# Nanobody mutations at the interface with an antibiotic biosynthesis monooxygenase

The target was an antibiotic biosynthesis monooxygenase from Actinomycetes.

Target sequence: MSQNPVVVTAVFQFRPDARDRVRDALRAAAARVHEEPGCELYALHEAEDRLVLVEKWASRRALDTHSAATAVRDLHARVDDLLLAPAEVTVLSPVPSGRPDRGAL

Starting nanobody binder, numbered sequentially along the chain: QVQLQESGGGLVQAGGSLRLSCAASGRGLTLRQMGWFRKAPGKEREFVAAINYSLDKIYYADSVKGRFAFSRDNAKNTVYLQMNSLKPEDTAVYYCVALFVRRISPFVEKLTWYWGQGTQVTVSS

In silico complex, binder last:
């Protein structure tokens, strides 16, 4: 039986003058997070007014360990006052459907 | 709906001690992590110490390890930071920080970091 992976979206609505600083902080965090146990995806995306992470973790325990790790602590310390609101972090349960290669992360 | 109440800051001589406390409340929310960051003038915010409740593990920044002691009162959702052997470089505003979880459904959780207003710690030489 395989693990129960979890998916996370994290949305960082940056102040207009802080885009580059938030992007740089997230890139630095991603490099460290990719080396964390159970990280299967940590992919940064940029939109007009926000940066978005799409994440996949091998298990809930891997995610919980990540949430306490130095990379995410350093990230929050660098960006919290650069955002218009607290980062929106949503933990999701996958619902695989249709073709496996197109209906699941 | 979330409240963080910090106390215990003040002025102290180098080598002295202070004890910070922070009480957290949030109806309908689960407390996942709680801890302390600090901000000195001209510096970025710096992690100090925290607990992750789901892992039952306490973490310290290297700069305070051995000098600061973190403790908690689970019944009151309160954490304490005993700061010993204080140095002038410990001078900062100390912020209580909490990570709360709101369960939207059996399958969806929202995680939000909350920051207190801060309490000033000043260490004179």
């Amino acid at each position: 039986m395989s693990q129960n992976p979890v998916v996370v979206t994290a949305v960082f609505q940056f102040r207009p003058d802080a885009r580059d600083r938030v992007r740089d902080a997230l890139r630095a965090a991603a490099a460290r997070v990719h080396e964390e146990p159970g990280c299967e995806l940590y992919a940064l995306h940029e939109a007009e007014d926000r940066l978005v992470l799409v994440e996949k973790w091998a298990s809930r325990r891997a995610l919980d360990t990540h949430s306490a790790a130095t990379a995410v602590r350093d990230l929050h310390a660098r960006v919290d006052d650069l955002l218009l609101a607290p980062a929106e972090v949503t933990v999701l349960s996958p619902v695989p459907s249709g073709r496996p290669d197109r209906g699941a992360l | 709906q979330v409240q963080l109440q910090e106390s215990g800051g003040g002025l102290v001589q180098a080598g002295g001690s202070l004890r910070l406390s922070c009480a957290a409340s949030g109806r309908g929310l689960t407390l996942r992590q709680m801890g302390w960051f600090r901000k000195a003038p001209g510096k970025e915010r710096e992690f100090v110490a925290a607990i992750n409740y789901s892992l039952d593990k306490i973490y310290y920044a290297d700069s305070v390890k051995g000098r600061f002691a973190f403790s908690r009162d689970n019944a009151k959702n309160t954490v304490y930071l005993q700061m010993n052997s204080l140095k002038p470089e410990d001078t900062a505003v100390y912020y209580c920080v909490a990570l709360f979880v709101r369960r939207i459904s059996p399958f969806v959780e929202k995680l939000t970091w909350y920051w207190g207003q801060g309490t000033q710690v000043t260490v004179s030489s």

Nothing was measured in the laboratory, and all structures and effects on binding are computed predictions.

## CDR2 and CDR3 near target Ala68 and Ser93

Trial 1 mutated binder Asn52 to Ile and Phe107 to Tyr, and the calculation rated the pair about level with the starting design. Ile52 lay against target Ala68 as Asn had. Tyr107 kept the packing and the backbone-to-backbone hydrogen bond with target Ser93, though another hydrogen bond to that residue was lost. Binder Arg45 also gave up its salt bridge to target Asp80 and settled against Asp81. The starting design remained the running best.

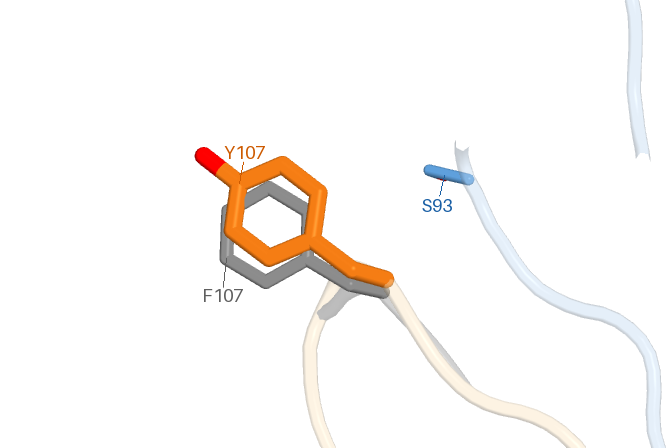
Phe107 to Tyr beside target Ser93, with the old side chain in gray, the new one in orange and target residues in blue. Throughout, dashed lines are the polar contacts of just the one model drawn; a bond that most other predictions lack is treated as absent in the text.

## CDR1 and the CDR3 strand

In trial 2, Arg32 to Lys with Lys110 to Asp was strongly disfavored by the calculation, which found no reliable binding mode. Binder Arg32 had formed a salt bridge with target Asp64, despite the like charge of target Arg60 nearby, while Lys110 only grazed target Val89 and Thr90. The shorter reach of Lys or the charge reversal at 110 could have been responsible.

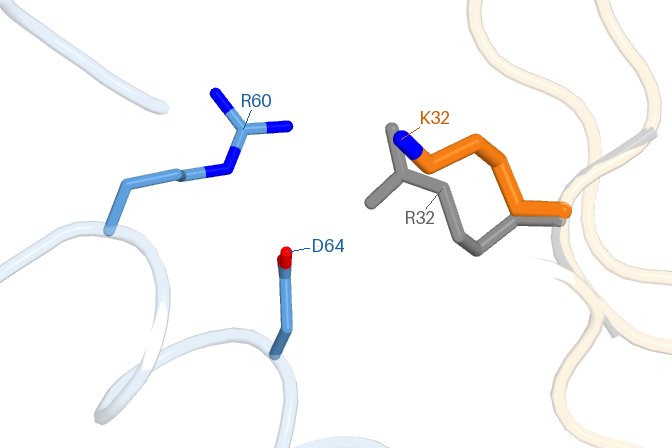
Arg32 to Lys, overlaid on the starting pose, with target Arg60 and Asp64.

Trial 3 combined Gln33 to Leu with Lys110 to Glu and scored far below the running best, again without a dependable pose. Binder Gln33 had hydrogen-bonded to target Ser67, including its backbone, which a Leu side chain cannot do. An acid at 110 was common to this trial and the last, so it may also have contributed, although the faint contacts of Lys110 did not show why.

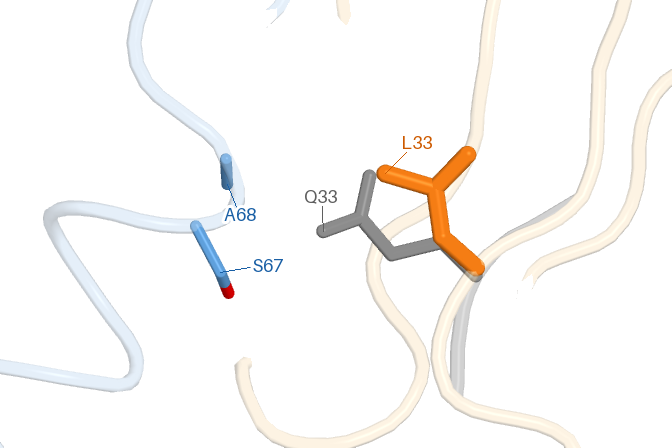
Gln33 to Leu, overlaid on the starting pose, with target Ser67 and Ala68.

Val108 to Leu and Leu111 to Lys, in trial 4, were predicted to destabilize the complex severely, and the binder could not be placed with confidence. Binder Val108 had rested on target Leu92. Leu111 had paired its backbone with target Val89 and laid its side chain on Val89 and Val91. A charged amine would plausibly suit that nonpolar patch poorly, though the larger residue at 108 could not be excluded as a cause.

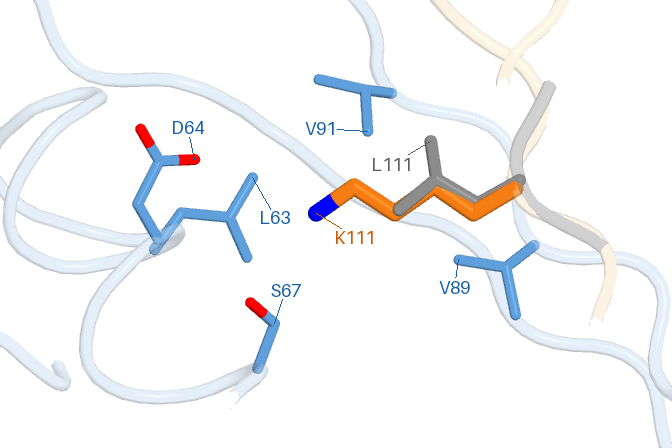
Leu111 to Lys, overlaid on the starting pose, with target Leu63, Asp64, Ser67, Val89 and Val91.

Trial 5 changed Val108 to Met and Glu109 to Tyr, which was expected to reduce affinity greatly and left the pose unresolved. Binder Glu109 had joined a backbone hydrogen bond with target Val91 to a salt bridge with target Arg60. Tyr cannot supply that negative charge, and Met also put a longer chain beside target Leu92. No mutation from these first five trials was carried forward.

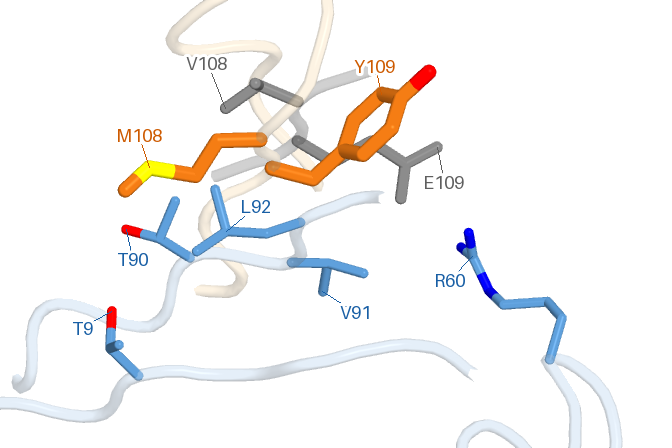
Glu109 to Tyr and Val108 to Met, overlaid on the starting pose, with target Arg60, Thr90, Val91 and Leu92.

## The helical face around target Arg73

In trial 6, Gln33 to Asp was paired with Leu55 to Val, and the modelled interface improved. Binder position 33 exchanged its hydrogen bonds to target Ser67 for a salt bridge with target Arg73, while the shorter Val55 lost the contact Leu had made with target Asp64. In the binder framework, Phe37 gained packing on target Arg73 and Trp115 on Ala77, and Arg45 shifted from target Asp80 toward Asp81. The new charge pair was the likeliest source of the gain. Both mutations entered the running best.

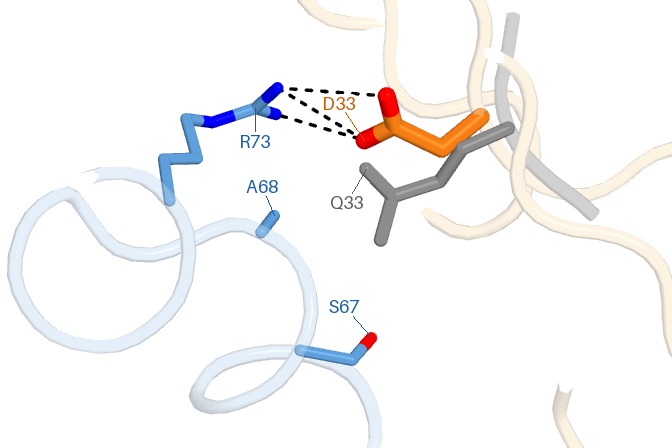
Gln33 to Asp with target Ser67, Ala68 and Arg73.

## The strand from target Val89 to Ser93

Trial 7, Val108 to Ala with Lys110 to Thr, left predicted affinity essentially unchanged. Ala108 only brushed target Val91 and Leu92, whereas Thr110 lay on target Thr90 as Lys did in the running best. Binder Glu109 added packing on target Val91. In this combination, neither full contact with Leu92 nor a positive charge at 110 appeared necessary. The pair was not retained.

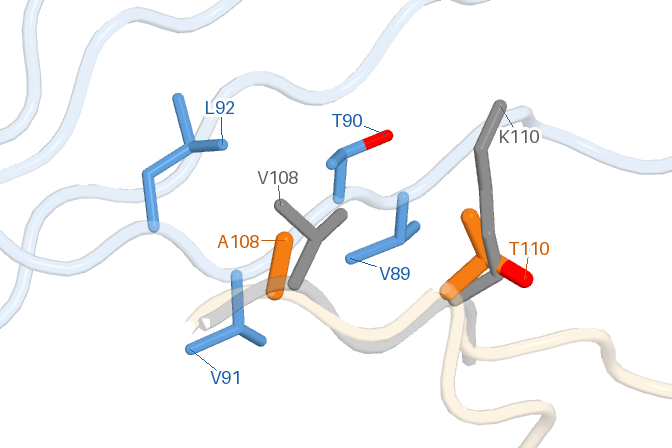
Val108 to Ala and Lys110 to Thr with target Val89, Thr90, Val91 and Leu92.

Phe107 to Pro with Val108 to Ala scored below the running best in trial 8. Pro107 still touched target Ser93 but lost the backbone hydrogen bonding to it, consistent with proline's missing amide hydrogen and restricted geometry. The salt bridge from binder Asp33 to target Arg73 also disappeared. Since Ala108 had been tolerated in trial 7, proline was the more probable cause.

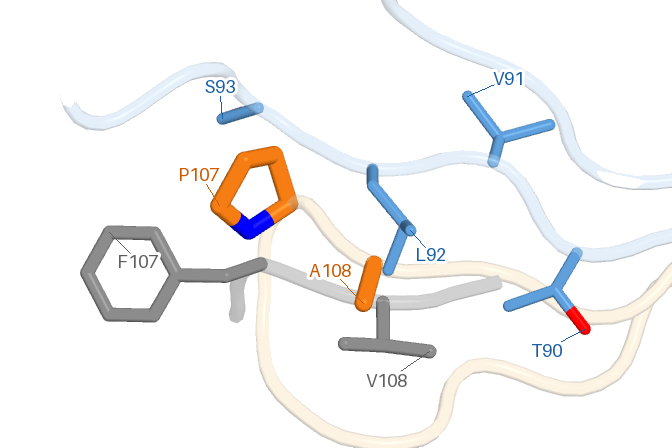
Phe107 to Pro and Val108 to Ala with target Thr90, Val91, Leu92 and Ser93.

## Contacts from the helices to the strand

Trial 9 introduced Arg32 to His and Ala50 to Glu, and the modelled interface deteriorated sharply. His32 kept a hydrogen bond and packing with target Asp64, but no salt bridge. Where Ala50 had scarcely reached target Arg73, Glu formed a salt bridge, and binder Asp33 lost its own, suggesting that the acids competed for the same partner. Binder Phe107 also lost its hydrogen bonding to target Ser93. The new ion pair thus came at the expense of existing ones.

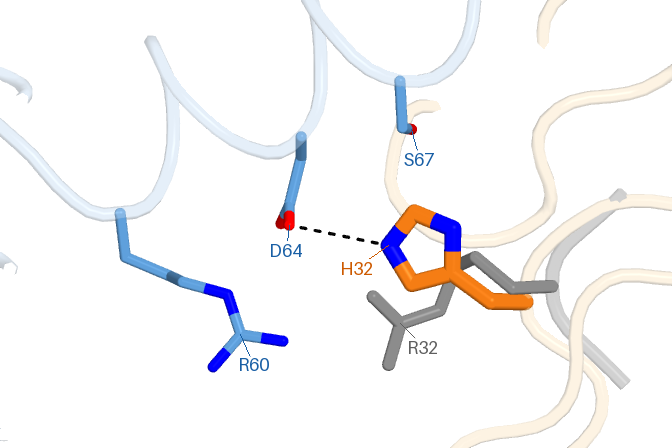
Arg32 to His with target Arg60, Asp64 and Ser67.

The mutations of trial 10, Asp33 to Phe and Ser54 to Ile, were heavily disfavored by the calculation, and no trustworthy complex emerged. Phe removed the charge that paired with target Arg73, and Ile put a bulky nonpolar group where Ser had sat against target Asp64. Either could have mattered, but this result and trial 3 both fit a preference for a polar residue at binder position 33.

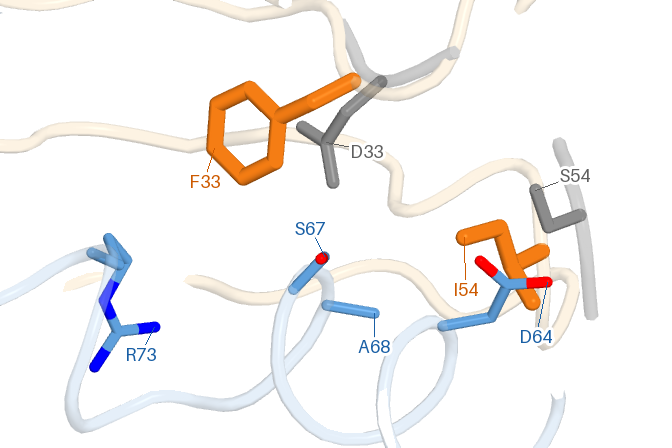
Asp33 to Phe and Ser54 to Ile, overlaid on the running best's pose, with target Asp64, Ser67, Ala68 and Arg73.

In trial 11, Ser54 to Thr with Val108 to Met was expected to reduce affinity. Thr54 stayed against target Asp64, and Met108 extended its contact from target Leu92 to Thr90, while binder Phe107 lost a hydrogen bond to target Ser93. The extra bulk may have disturbed the neighboring backbone. Because Met108 permitted a defined pose here, Tyr109 became the stronger suspect for the larger loss in trial 5.

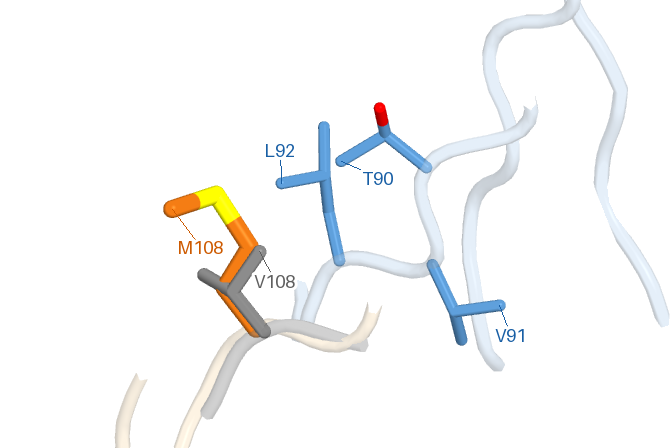
Val108 to Met with target Thr90, Val91 and Leu92.

## CDR2 along target Arg61 to Ala68

Trial 12 replaced both Asn52 and Tyr59 with Val, which was predicted to destabilize the complex. Val52 preserved the contact with target Ala68, but Val59 no longer reached that residue and only skimmed target Arg73. The binder also lost the Asp33 salt bridge and a hydrogen bond from Phe107. With Ile52 tolerated in trial 1, removal of the aromatic ring at 59 seemed the better explanation. The trial 6 design was still the running best.

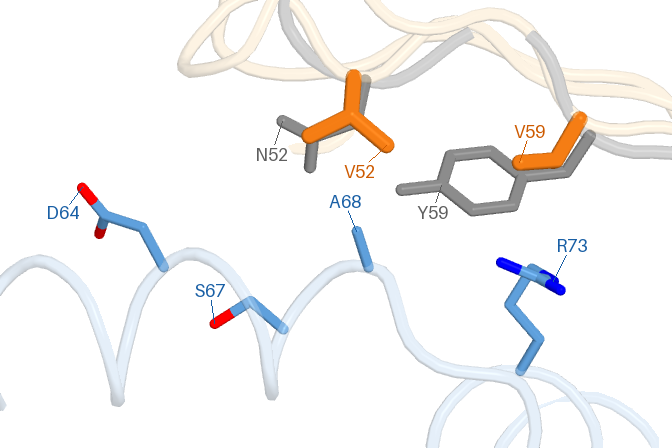
Asn52 to Val and Tyr59 to Val with target Asp64, Ser67, Ala68 and Arg73.

Trial 13 made Val55 to Leu and Arg103 to Lys, and the calculation favored the result. Returning to the original Leu restored packing on target Asp64, and neighboring binder Ser54 now hydrogen-bonded to that residue. Neither Arg nor Lys at 103 made a lasting contact with the target. The gain therefore probably arose around Asp64, although an indirect effect of Lys103 remained possible. This design became the running best.

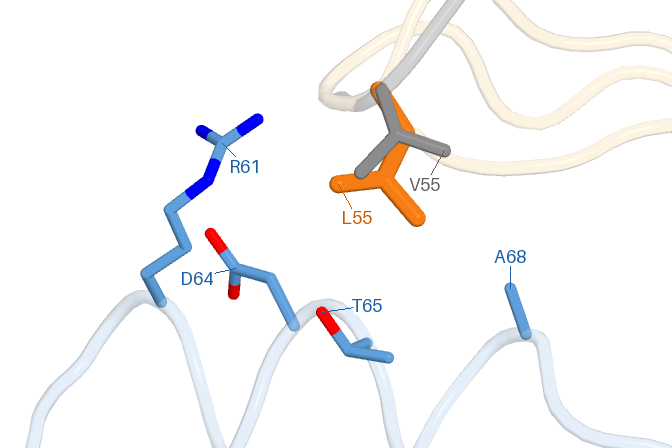
Val55 to Leu with target Arg61, Asp64, Thr65 and Ala68.

With Arg32 to Tyr and Leu55 to Phe, trial 14 scored below the new running best. Tyr32 replaced the like-charge approach to target Arg60 with a hydrogen bond, but it only packed on target Asp64, without a salt bridge. Phe55 spread over target Arg61, Asp64 and Thr65, and binder Ser54 lost its hydrogen bond. Broader packing apparently did not compensate for the polar interactions lost at Asp64.

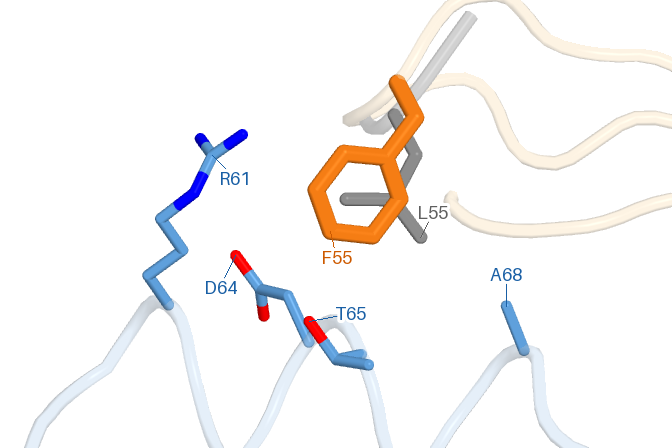
Leu55 to Phe with target Arg61, Asp64, Thr65 and Ala68.

## CDR3 at target His76 and the adjoining strand

Trial 15 mutated Thr112 to Leu and Trp113 to Tyr, a pair predicted to destabilize the complex markedly. Leu112 did not maintain the contact Thr had made with target Pro86. Tyr113 still lay against target His76, but its hydroxyl did not reproduce the hydrogen bond made by Trp. Added packing of binder Leu111 on target Val91 did not offset these changes.

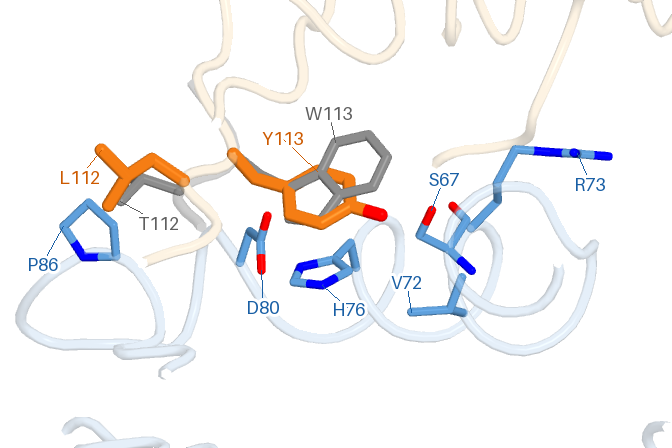
Trp113 to Tyr and Thr112 to Leu with target Val72, Arg73, His76, Asp80 and Pro86.

In trial 16, Val108 to Ile with Trp113 to Phe also fell far below the running best in the calculation. Ile108 kept the packing on target Leu92, while Phe113 touched target His76 without a hydrogen bond. Two large losses with different accompanying mutations pointed to Trp113, whose indole offers both a broad ring surface and a hydrogen-bond donor.

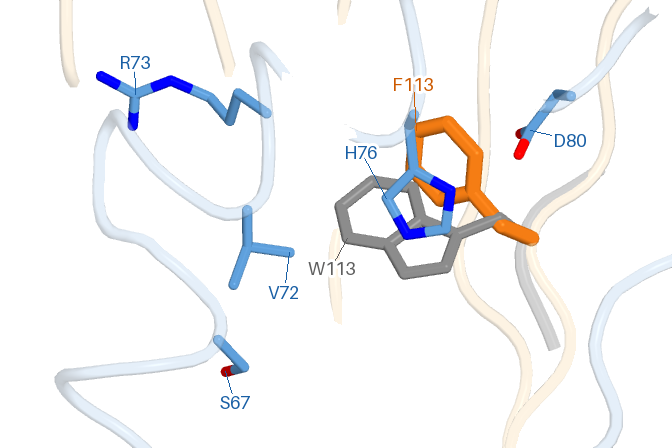
Trp113 to Phe with target Ser67, Val72, Arg73, His76 and Asp80.

Trial 17 changed Phe107 to Gln and Leu111 to Pro, and the modelled interface deteriorated. Gln107 packed on target Ser93, as Phe did in the running best. Pro111 lay on target Val89 and Val91 but lost the backbone hydrogen bond to Val89, and binder Ser54 lost its bond to target Asp64. Interrupted strand pairing was a plausible cause, since proline has no amide hydrogen to donate.

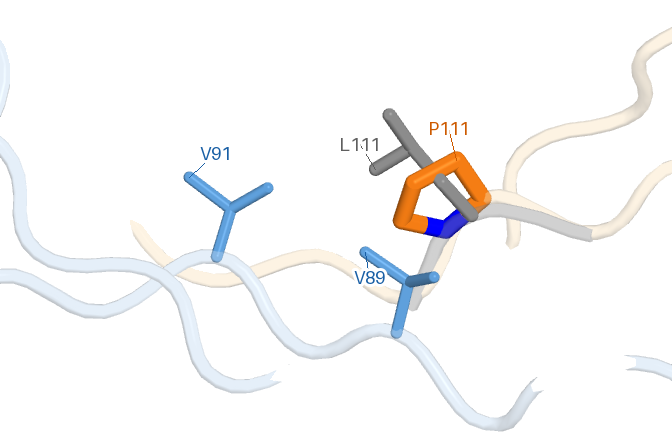
Leu111 to Pro with target Val89 and Val91.

## The final interface

The trial 13 design was the best overall. It had a confidently predicted interface and scored far above the start, from which it differed only by Gln33 to Asp and Arg103 to Lys.

Final binder sequence: QVQLQESGGGLVQAGGSLRLSCAASGRGLTLRDMGWFRKAPGKEREFVAAINYSLDKIYYADSVKGRFAFSRDNAKNTVYLQMNSLKPEDTAVYYCVALFVRKISPFVEKLTWYWGQGTQVTVSS

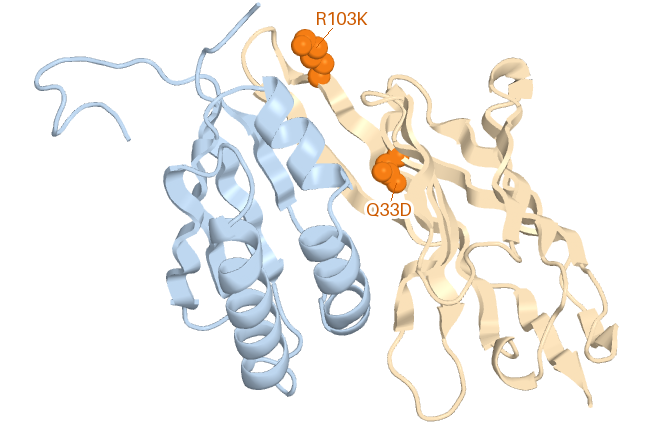
The final complex, with the target in pale blue, the binder in pale orange and the side chains that differ from the start as orange spheres.

All trials paired mutations, so the preferences of single positions were inferred. On the target's helical face, the predictions favored complementary charges: binder Asp33 against target Arg73, Arg32 against Asp64, and Glu109 against Arg60. They also favored a small polar Ser54 and a medium-sized hydrophobic Leu55 beside target Asp64, an aromatic Tyr59 on target Ala68, and Trp113 both packing on and hydrogen-bonding to target His76. The framework, never mutated, covered target Arg73, Ala77, Asp80 and Asp81 through binder Phe37, Arg45, Phe47 and Trp115.

Along the target's strand, the predictions favored intact backbone pairing from binder Glu109 to target Val91 and from Leu111 to Val89, with a nonpolar side chain at 111 and a compact one at 108. Binder positions 52 and 107 accepted Ile and Tyr, and 110 accepted Thr. The calculation disfavored designs with proline at 107 or 111, Lys at 111, an acid at 110, a hydrophobic residue at 33, a second acid competing for target Arg73, or any tested replacement of Arg32, Glu109 or Trp113.